A helical surface that mixes small hydrophobic side chains with many lysines poses a double problem: a binder must cover the nonpolar patches closely while accommodating the charges beside them. The bacterial UPF0337 protein PPA1427 presents such a surface.

Target sequence: MGLSDKINSKSDEAVGAAKEKIGGLTDDSDLKSAGADQKASGKVAQKVEDVKDKANDLKHNVQAAADKLKG

The starting binder is a 79-residue miniprotein with two helices: SSKEEIADRAEKRADEIEDFVDQQADKLQAKVEEIKSNPDLSPEEIEKKIKKTEGNLDDLGDIAEEELAEIKEELEEAQ

All structures and effects on binding here are computed, and none has been measured. Each mutant is made from the best design so far, called the reference, and compared with it. Residues belong to the binder unless marked as the target's.

## Mutant 1: A7->D, N38->Q, G61->H

A7, in the first helix, rests against target A66 and K70. N38, in the loop, contacts target S33 and hydrogen-bonds to the backbone of target A34. G61, in the second helix, grazes target V51 and K54.

The modelled interaction gets much weaker. No reliable complex emerges, so new contacts cannot be read. Replacing small, target-facing residues at 7 and 61 may crowd the interface.

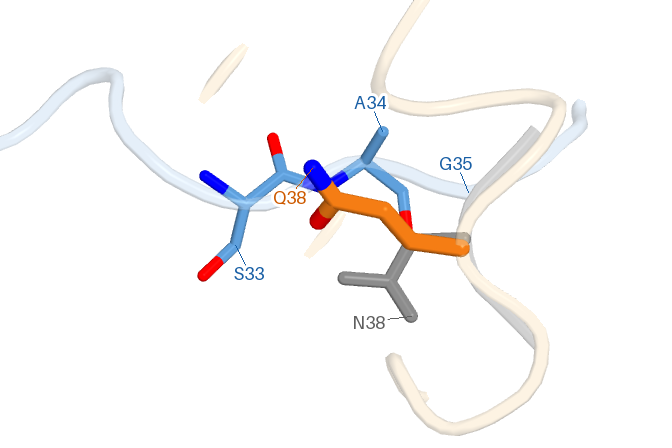
N38->Q beside target S33, A34 and G35, laid onto the reference pose, with the old side chain gray, the new one orange and target residues blue. In every panel, a dashed line is a polar contact in that particular model; a bond that most other predictions lack is treated as absent in the text.

## Mutant 2: A14->W, K36->Y, K49->S

In the first helix, A14 touches target V62, and K36 hydrogen-bonds to target G35, A36 and S41. K49, in the second, bonds to the backbone of target D30.

Predicted binding falls sharply, and the binder cannot be placed with confidence. Two added aromatic rings may be hard to accommodate, but no single mutation can be blamed.

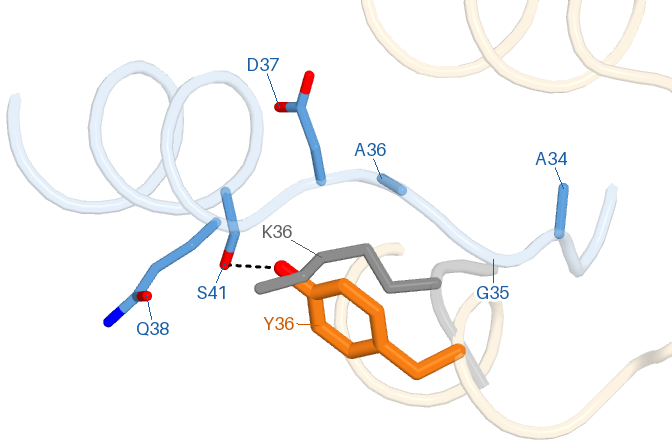
K36->Y among target G35, A36, D37 and S41.

## Mutant 3: F20->E, A25->G, E34->M

Along the first helix, F20 lies against target K19 and I22, A25 meets target K52, and E34 shares a backbone hydrogen bond with target G35.

The modelled interaction is essentially unchanged, and the reference stays. E20 keeps the same neighbours, G25 only brushes target V48, and M34 reaches target L31 and S33. The ring at 20 seems dispensable, unless gains elsewhere mask its loss.

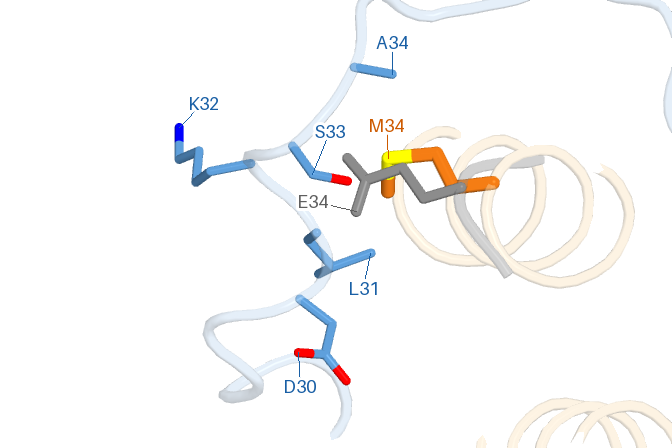
E34->M near target L31 and S33, with the old binder laid onto the new pose.

## Mutant 4: K27->F, L57->Y, L60->F

K27, in the first helix, skims target T26. In the second, L57 covers target K47, V48 and V51, while L60 contacts target I22, L25 and V51.

The result is a far weaker modelled interaction. The binder shifts: Y57 keeps the valines but loses target K47, F60 moves to target A18, and F27 makes only glancing contact. Aromatic rings probably fit poorly where one or both leucines sat.

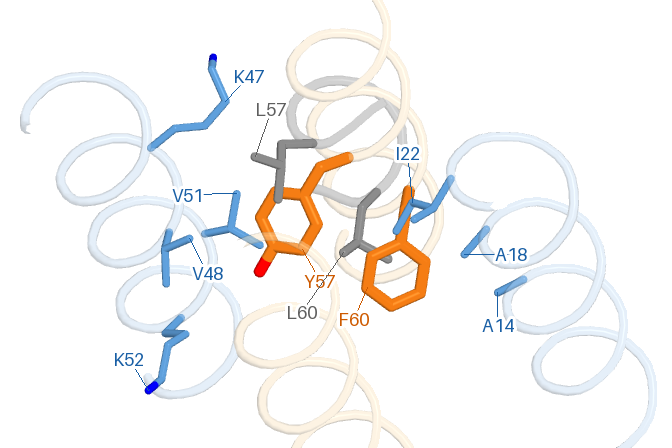
L57->Y and L60->F in the new pose, with target A18, I22, K47, V48 and V51.

## Mutant 5: P39->Y, L41->T, G61->W

The loop residues P39 and L41 both touch target A34, the proline only faintly. G61 sits just within reach of target V51 and K54.

Binding is predicted to be much weaker, with no dependable pose. Both mutants that put a ring at 61 end this way, suggesting little room there, although each carries other mutations.

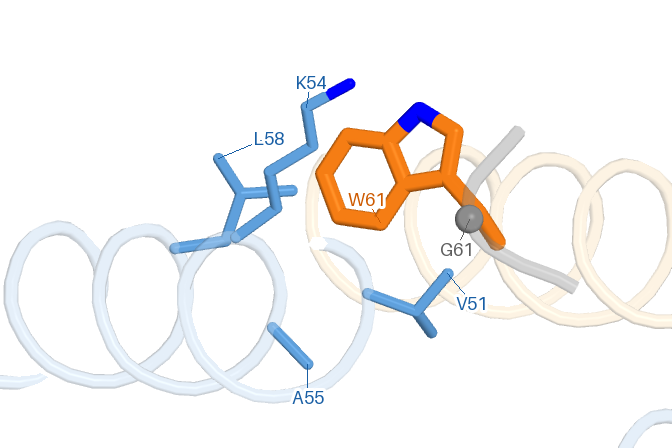
G61->W beside target V51, K54, A55 and L58.

## Mutant 6: Q24->E, Q29->H, I46->K

In the first helix, Q24 contacts target I22 and hydrogen-bonds to target T26, and Q29 leans on target V48. I46, early in the second, meets target G35 and A36.

Modelled binding holds about level, so nothing is carried forward. E24 and H29 preserve the earlier contacts, which may explain the tolerance. K46 approaches target D37 without forming a salt bridge.

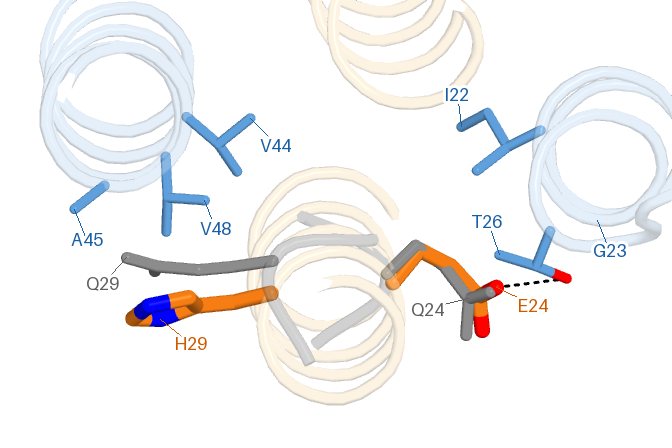
Q24->E and Q29->H with target I22, T26 and V48.

## Mutant 7: F20->H, I46->F, K72->Q

F20 contacts target K19 and I22, and I46 contacts target G35 and A36. Late in the second helix, K72 touches target N61.

There is no clear change in the modelled interaction. H20 and Q72 keep their partners, while F46 moves to target S33 and D37. Again, phenylalanine appears unnecessary at 20.

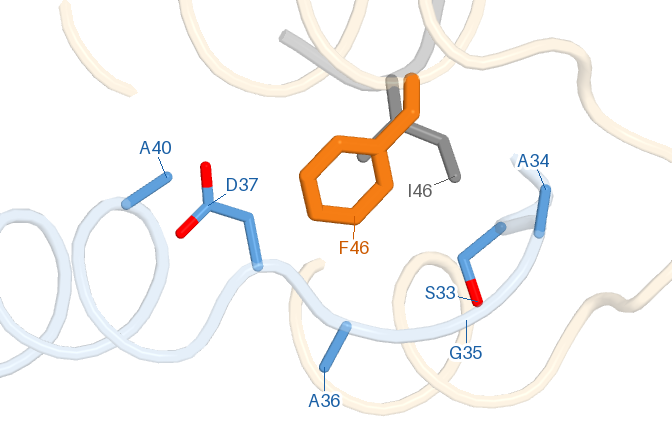
I46->F near target S33, G35, A36 and D37.

## Mutant 8: E47->L, I50->L, L68->F

All three positions lie in the second helix. E47 has no lasting target contact, I50 touches target A40, and L68 covers target A55, L58 and V62.

The modelled interaction gets stronger, and this mutant becomes the reference. L47 reaches target A36, L50 spans target A40 and S41, and F68 lies over target A55, L58 and K59. The pose shifts, giving up contacts with target I7, S11 and V15. Added nonpolar surface plausibly suits the alanines, the leucine and the lysine's hydrocarbon stem, but the credit belongs to the set.

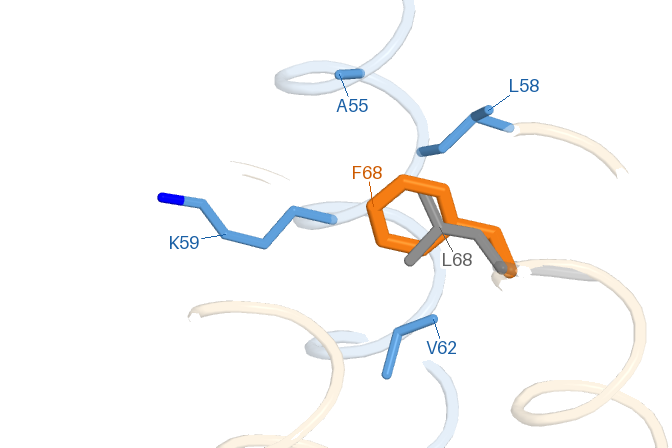
L68->F in the new pose, beside target A55, L58, K59 and V62.

## Mutant 9: L50->Y, F68->M, A78->I

L50 sits on target A40 and S41, and F68 on target A55, L58 and K59. A78, at the end of the second helix, meets target L69.

Predicted binding weakens. In a shifted pose, Y50 adds target A36, M68 trades target A55 for V62, and I78 keeps its partner. The tyrosine may be too bulky, or flexible methionine may replace a flat ring poorly.

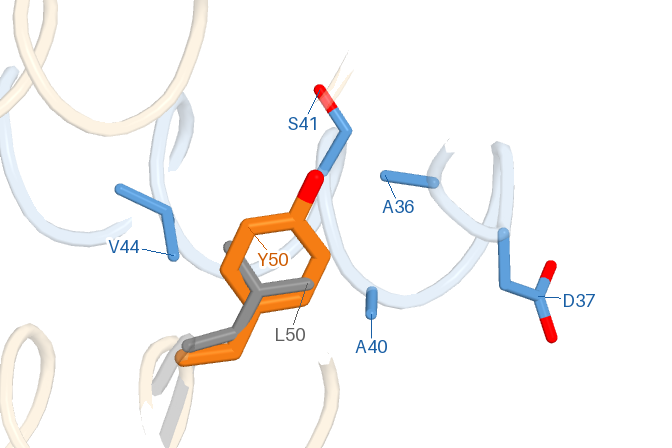
L50->Y in the new pose, with target A36, A40 and S41.

## Mutant 10: Q29->L, P43->S, I46->K

Q29 now only skims target V44, A45 and V48. Near the start of the second helix, P43 touches target S33 and I46 touches target D37.

Together these mutations strengthen the modelled interaction, and all three enter the reference. L29 settles against target A45 and V48, K46 contacts target D37, and S43 grazes that aspartate. Leucine probably suits the nonpolar patch better than glutamine. Lysine may complement the nearby negative charge, though no salt bridge appears and mutant 6 carried it without a gain.

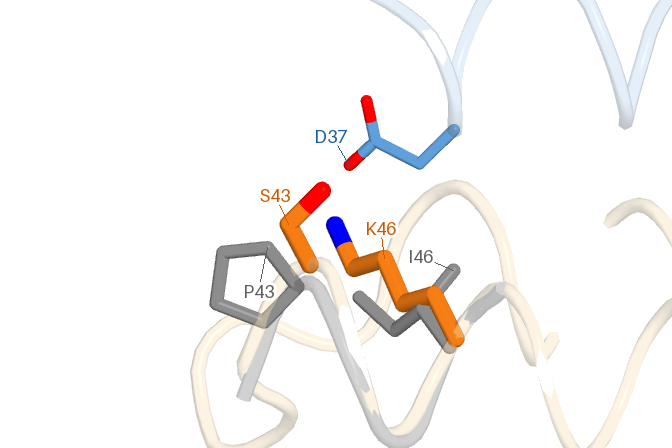
P43->S and I46->K in the new pose, beside target D37.

## Mutant 11: E4->M, E18->Y, V32->I

In the first helix, E4 brushes target K70, and V32 meets target S41 and V44. E18 contacts target A55 and forms a salt bridge with target K59.

The modelled interaction stays much the same, as does the choice of reference. M4 lies along target K70, Y18 covers target A55, N56 and K59, and I32 adds target A45. The extra packing may simply offset the lost charge pair.

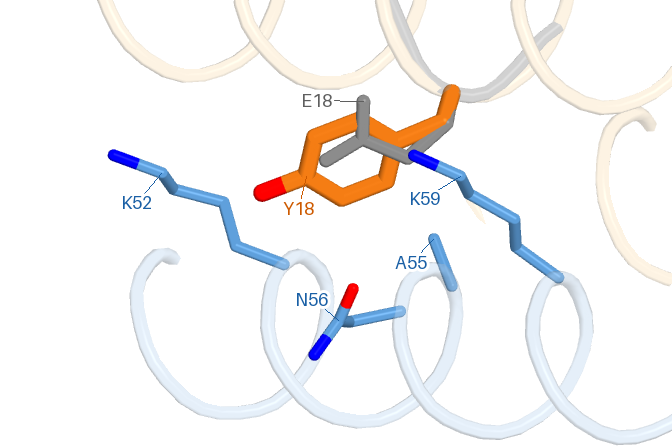
E18->Y in the new pose, with target A55, N56 and K59.

## Mutant 12: D15->E, E54->D, E66->D

D15, in the first helix, forms a salt bridge with target K59. In the second, E54 pairs with target K47 and touches target V44, while E66 has no regular partner.

Although every charge is conserved, the modelled interaction gets weaker. E15 loses its salt bridge, whereas D54 keeps its own but leaves target V44. Side-chain length seems to matter, since a charge pair needs suitable geometry as well as opposite signs.

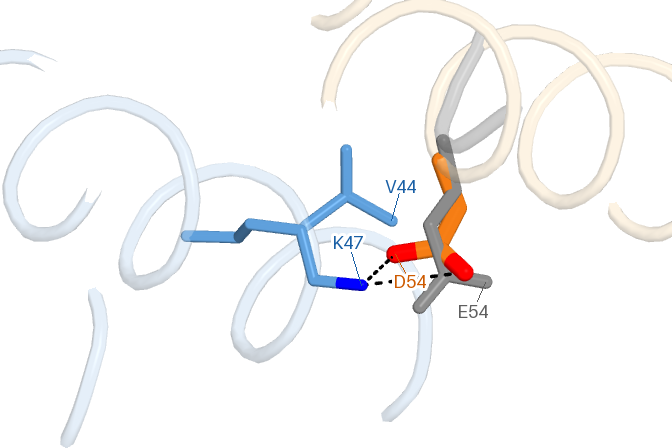
E54->D in the new pose, beside target V44 and K47.

## Mutant 13: D22->Y, L50->N, K51->Y

D22, midway along the first helix, contacts target K52. L50 covers target A40 and S41, and its neighbour K51 makes no persistent contact.

This combination lowers predicted binding. Y22 stays on target K52, Y51 reaches target A40, and N50 keeps its neighbours while hydrogen-bonding to target D37. That bond may not repay the cost of stripping water from an amide, and Y22 also removes a negative charge beside a lysine.

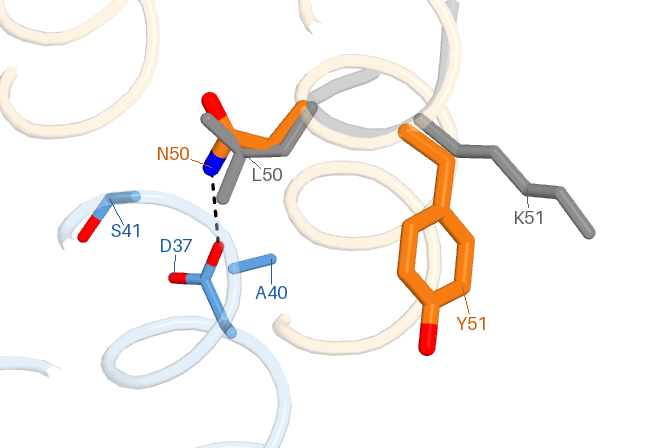
L50->N and K51->Y in the new pose, with target D37, A40 and S41.

## Mutant 14: A14->M, K36->S, T53->V

A14 touches target V62, K36 rests on target S41, and T53, in the second helix, grazes target V44.

The modelled interaction is about as strong as before. M14 contacts target V62 and Q63, S36 hydrogen-bonds to target S41, and V53 closes on target V44. Losses elsewhere, including A7 against target A66, may cancel these gains. Position 14 apparently has room for a longer, flexible side chain.

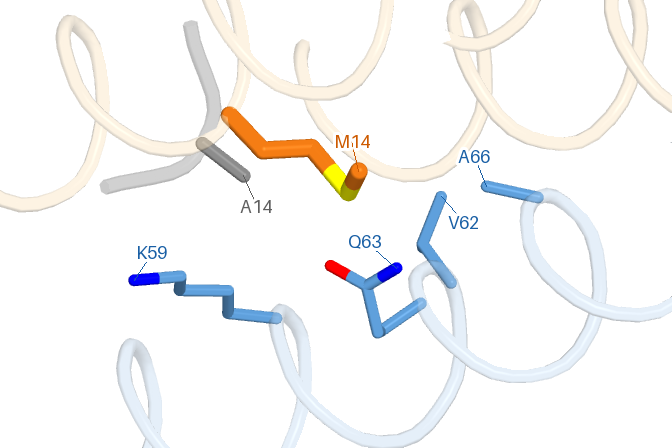
A14->M among target K59, V62, Q63 and A66.

## Mutant 15: L57->Y, F68->Y, E76->N

L57 lies against target K47, V48 and V51, and F68 against target A55, L58 and K59. E76, late in the same helix, has no stable partner.

A large drop in predicted binding follows. Y57 no longer holds any consistent contact, while Y68 keeps its neighbours and adds target V62. Taken with mutant 4, this points to tyrosine at 57, though the added hydroxyl at 68 could also cost something.

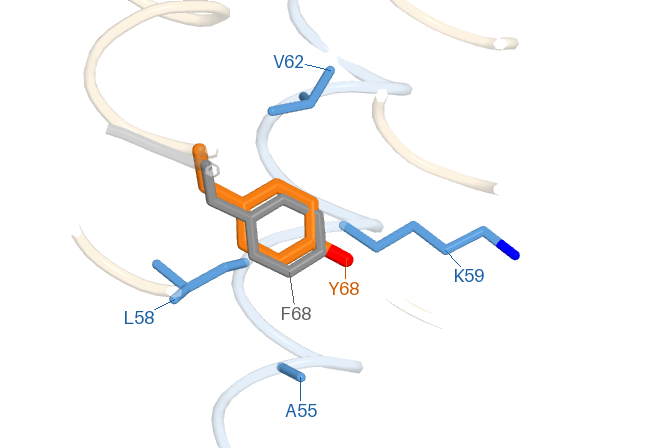
F68->Y in the new pose, beside target A55, L58, K59 and V62.

## Mutant 16: L47->F, F68->Q, A69->L

L47 contacts target A36 and D37, and F68 spans target A55, L58 and K59. The adjacent A69 does not steadily engage the target.

The modelled interaction becomes far weaker. The pose shifts and F47 adds target A40, but Q68 retains only target L58, and L69 finds no partner. Exchanging a broad hydrophobic ring for a polar amide is a likely cause.

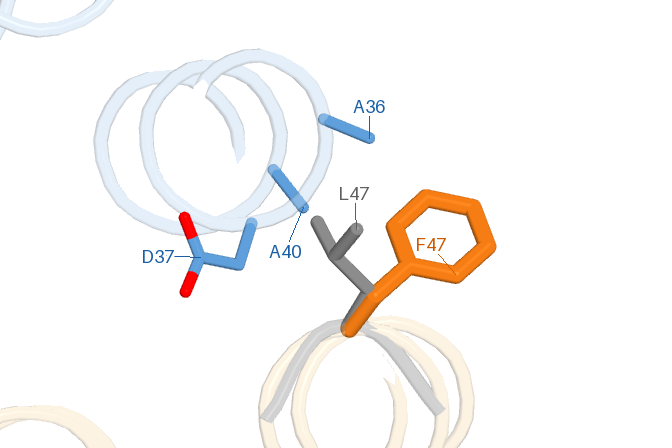
L47->F in the new pose, with target A36, D37 and A40.

## Mutant 17: K3->W, D22->W, F68->M

K3, at the start of the first helix, touches target L69. D22 meets target K52, and F68 covers target A55, L58 and K59.

Modelled binding comes out weaker. Both tryptophans keep the old partners, and W22 adds a hydrogen bond to the backbone of target K52. M68 again exchanges target A55 for V62, as in mutant 9, which hints at a preference for phenylalanine. Losing the acid at 22 may contribute.

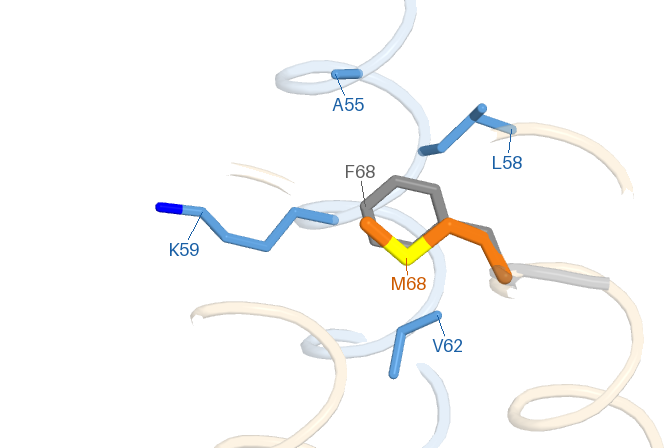
F68->M in the new pose, beside target A55, L58, K59 and V62.

## Mutant 18: E54->D, A69->N, E76->V

E54 touches target V44 and forms a salt bridge with target K47. Neither A69 nor E76 makes lasting contact.

The modelled interaction hardly moves, and the reference stands. D54 keeps the salt bridge and meets target L25, while T53 takes up contact with target V44. Either acid seems acceptable at 54, making D15->E the likelier source of the loss in mutant 12.

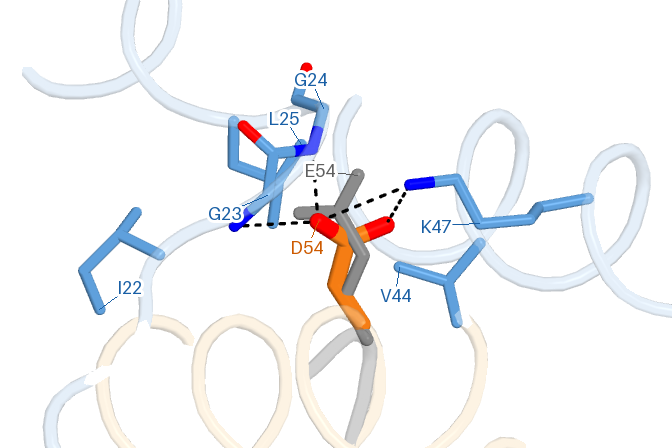
E54->D in the new pose, with target L25, V44 and K47.

## What this target wants from a binder

The best design overall is mutant 10, which carries Q29->L, P43->S, I46->K, E47->L, I50->L and L68->F. Its interface is confidently modelled, and it is predicted to bind more strongly than the starting design.

Final sequence: SSKEEIADRAEKRADEIEDFVDQQADKLLAKVEEIKSNPDLSSEEKLKKLKKTEGNLDDLGDIAEEEFAEIKEELEEAQ

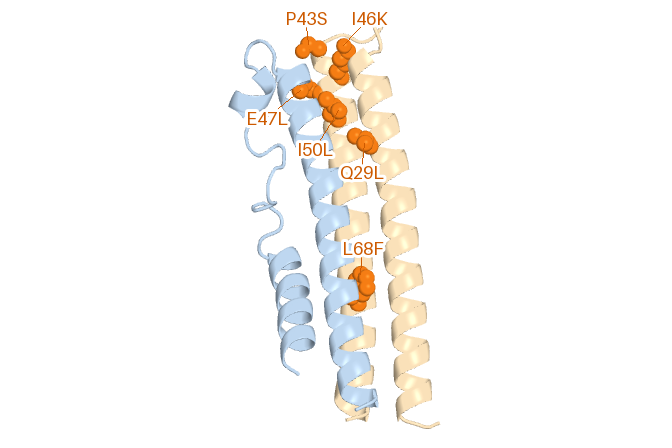
The final complex, with the target pale blue, the binder pale orange and side chains that differ from the start as orange spheres.

The predictions favor a nonpolar strip that follows the target's helical surface from A36 to K70. Leucines at binder positions 47, 50, 29 and 57 cover target A36, A40, A45, V48 and V51. F68 lies over target A55, L58 and K59, and A14, I71, L75 and I6 continue the strip across target V62, A66 and L69. Because mutations came in groups, each individual preference is an inference.

Alongside that strip, the favored design places acids opposite lysines: D8 and E11 with target K70, D15 and E18 with target K59, D26 with target K52, and E54 and D58 with target K47. Aspartate appears preferable at 15, whereas 18 and 54 are more forgiving.

The predictions argue against tyrosine at 57, rings at 22 or 61, tyrosine or asparagine at 50, and methionine, glutamine or tyrosine in place of F68. They favor hydrophobic side chains sized to each patch, flanked by acids that can reach the target's lysines.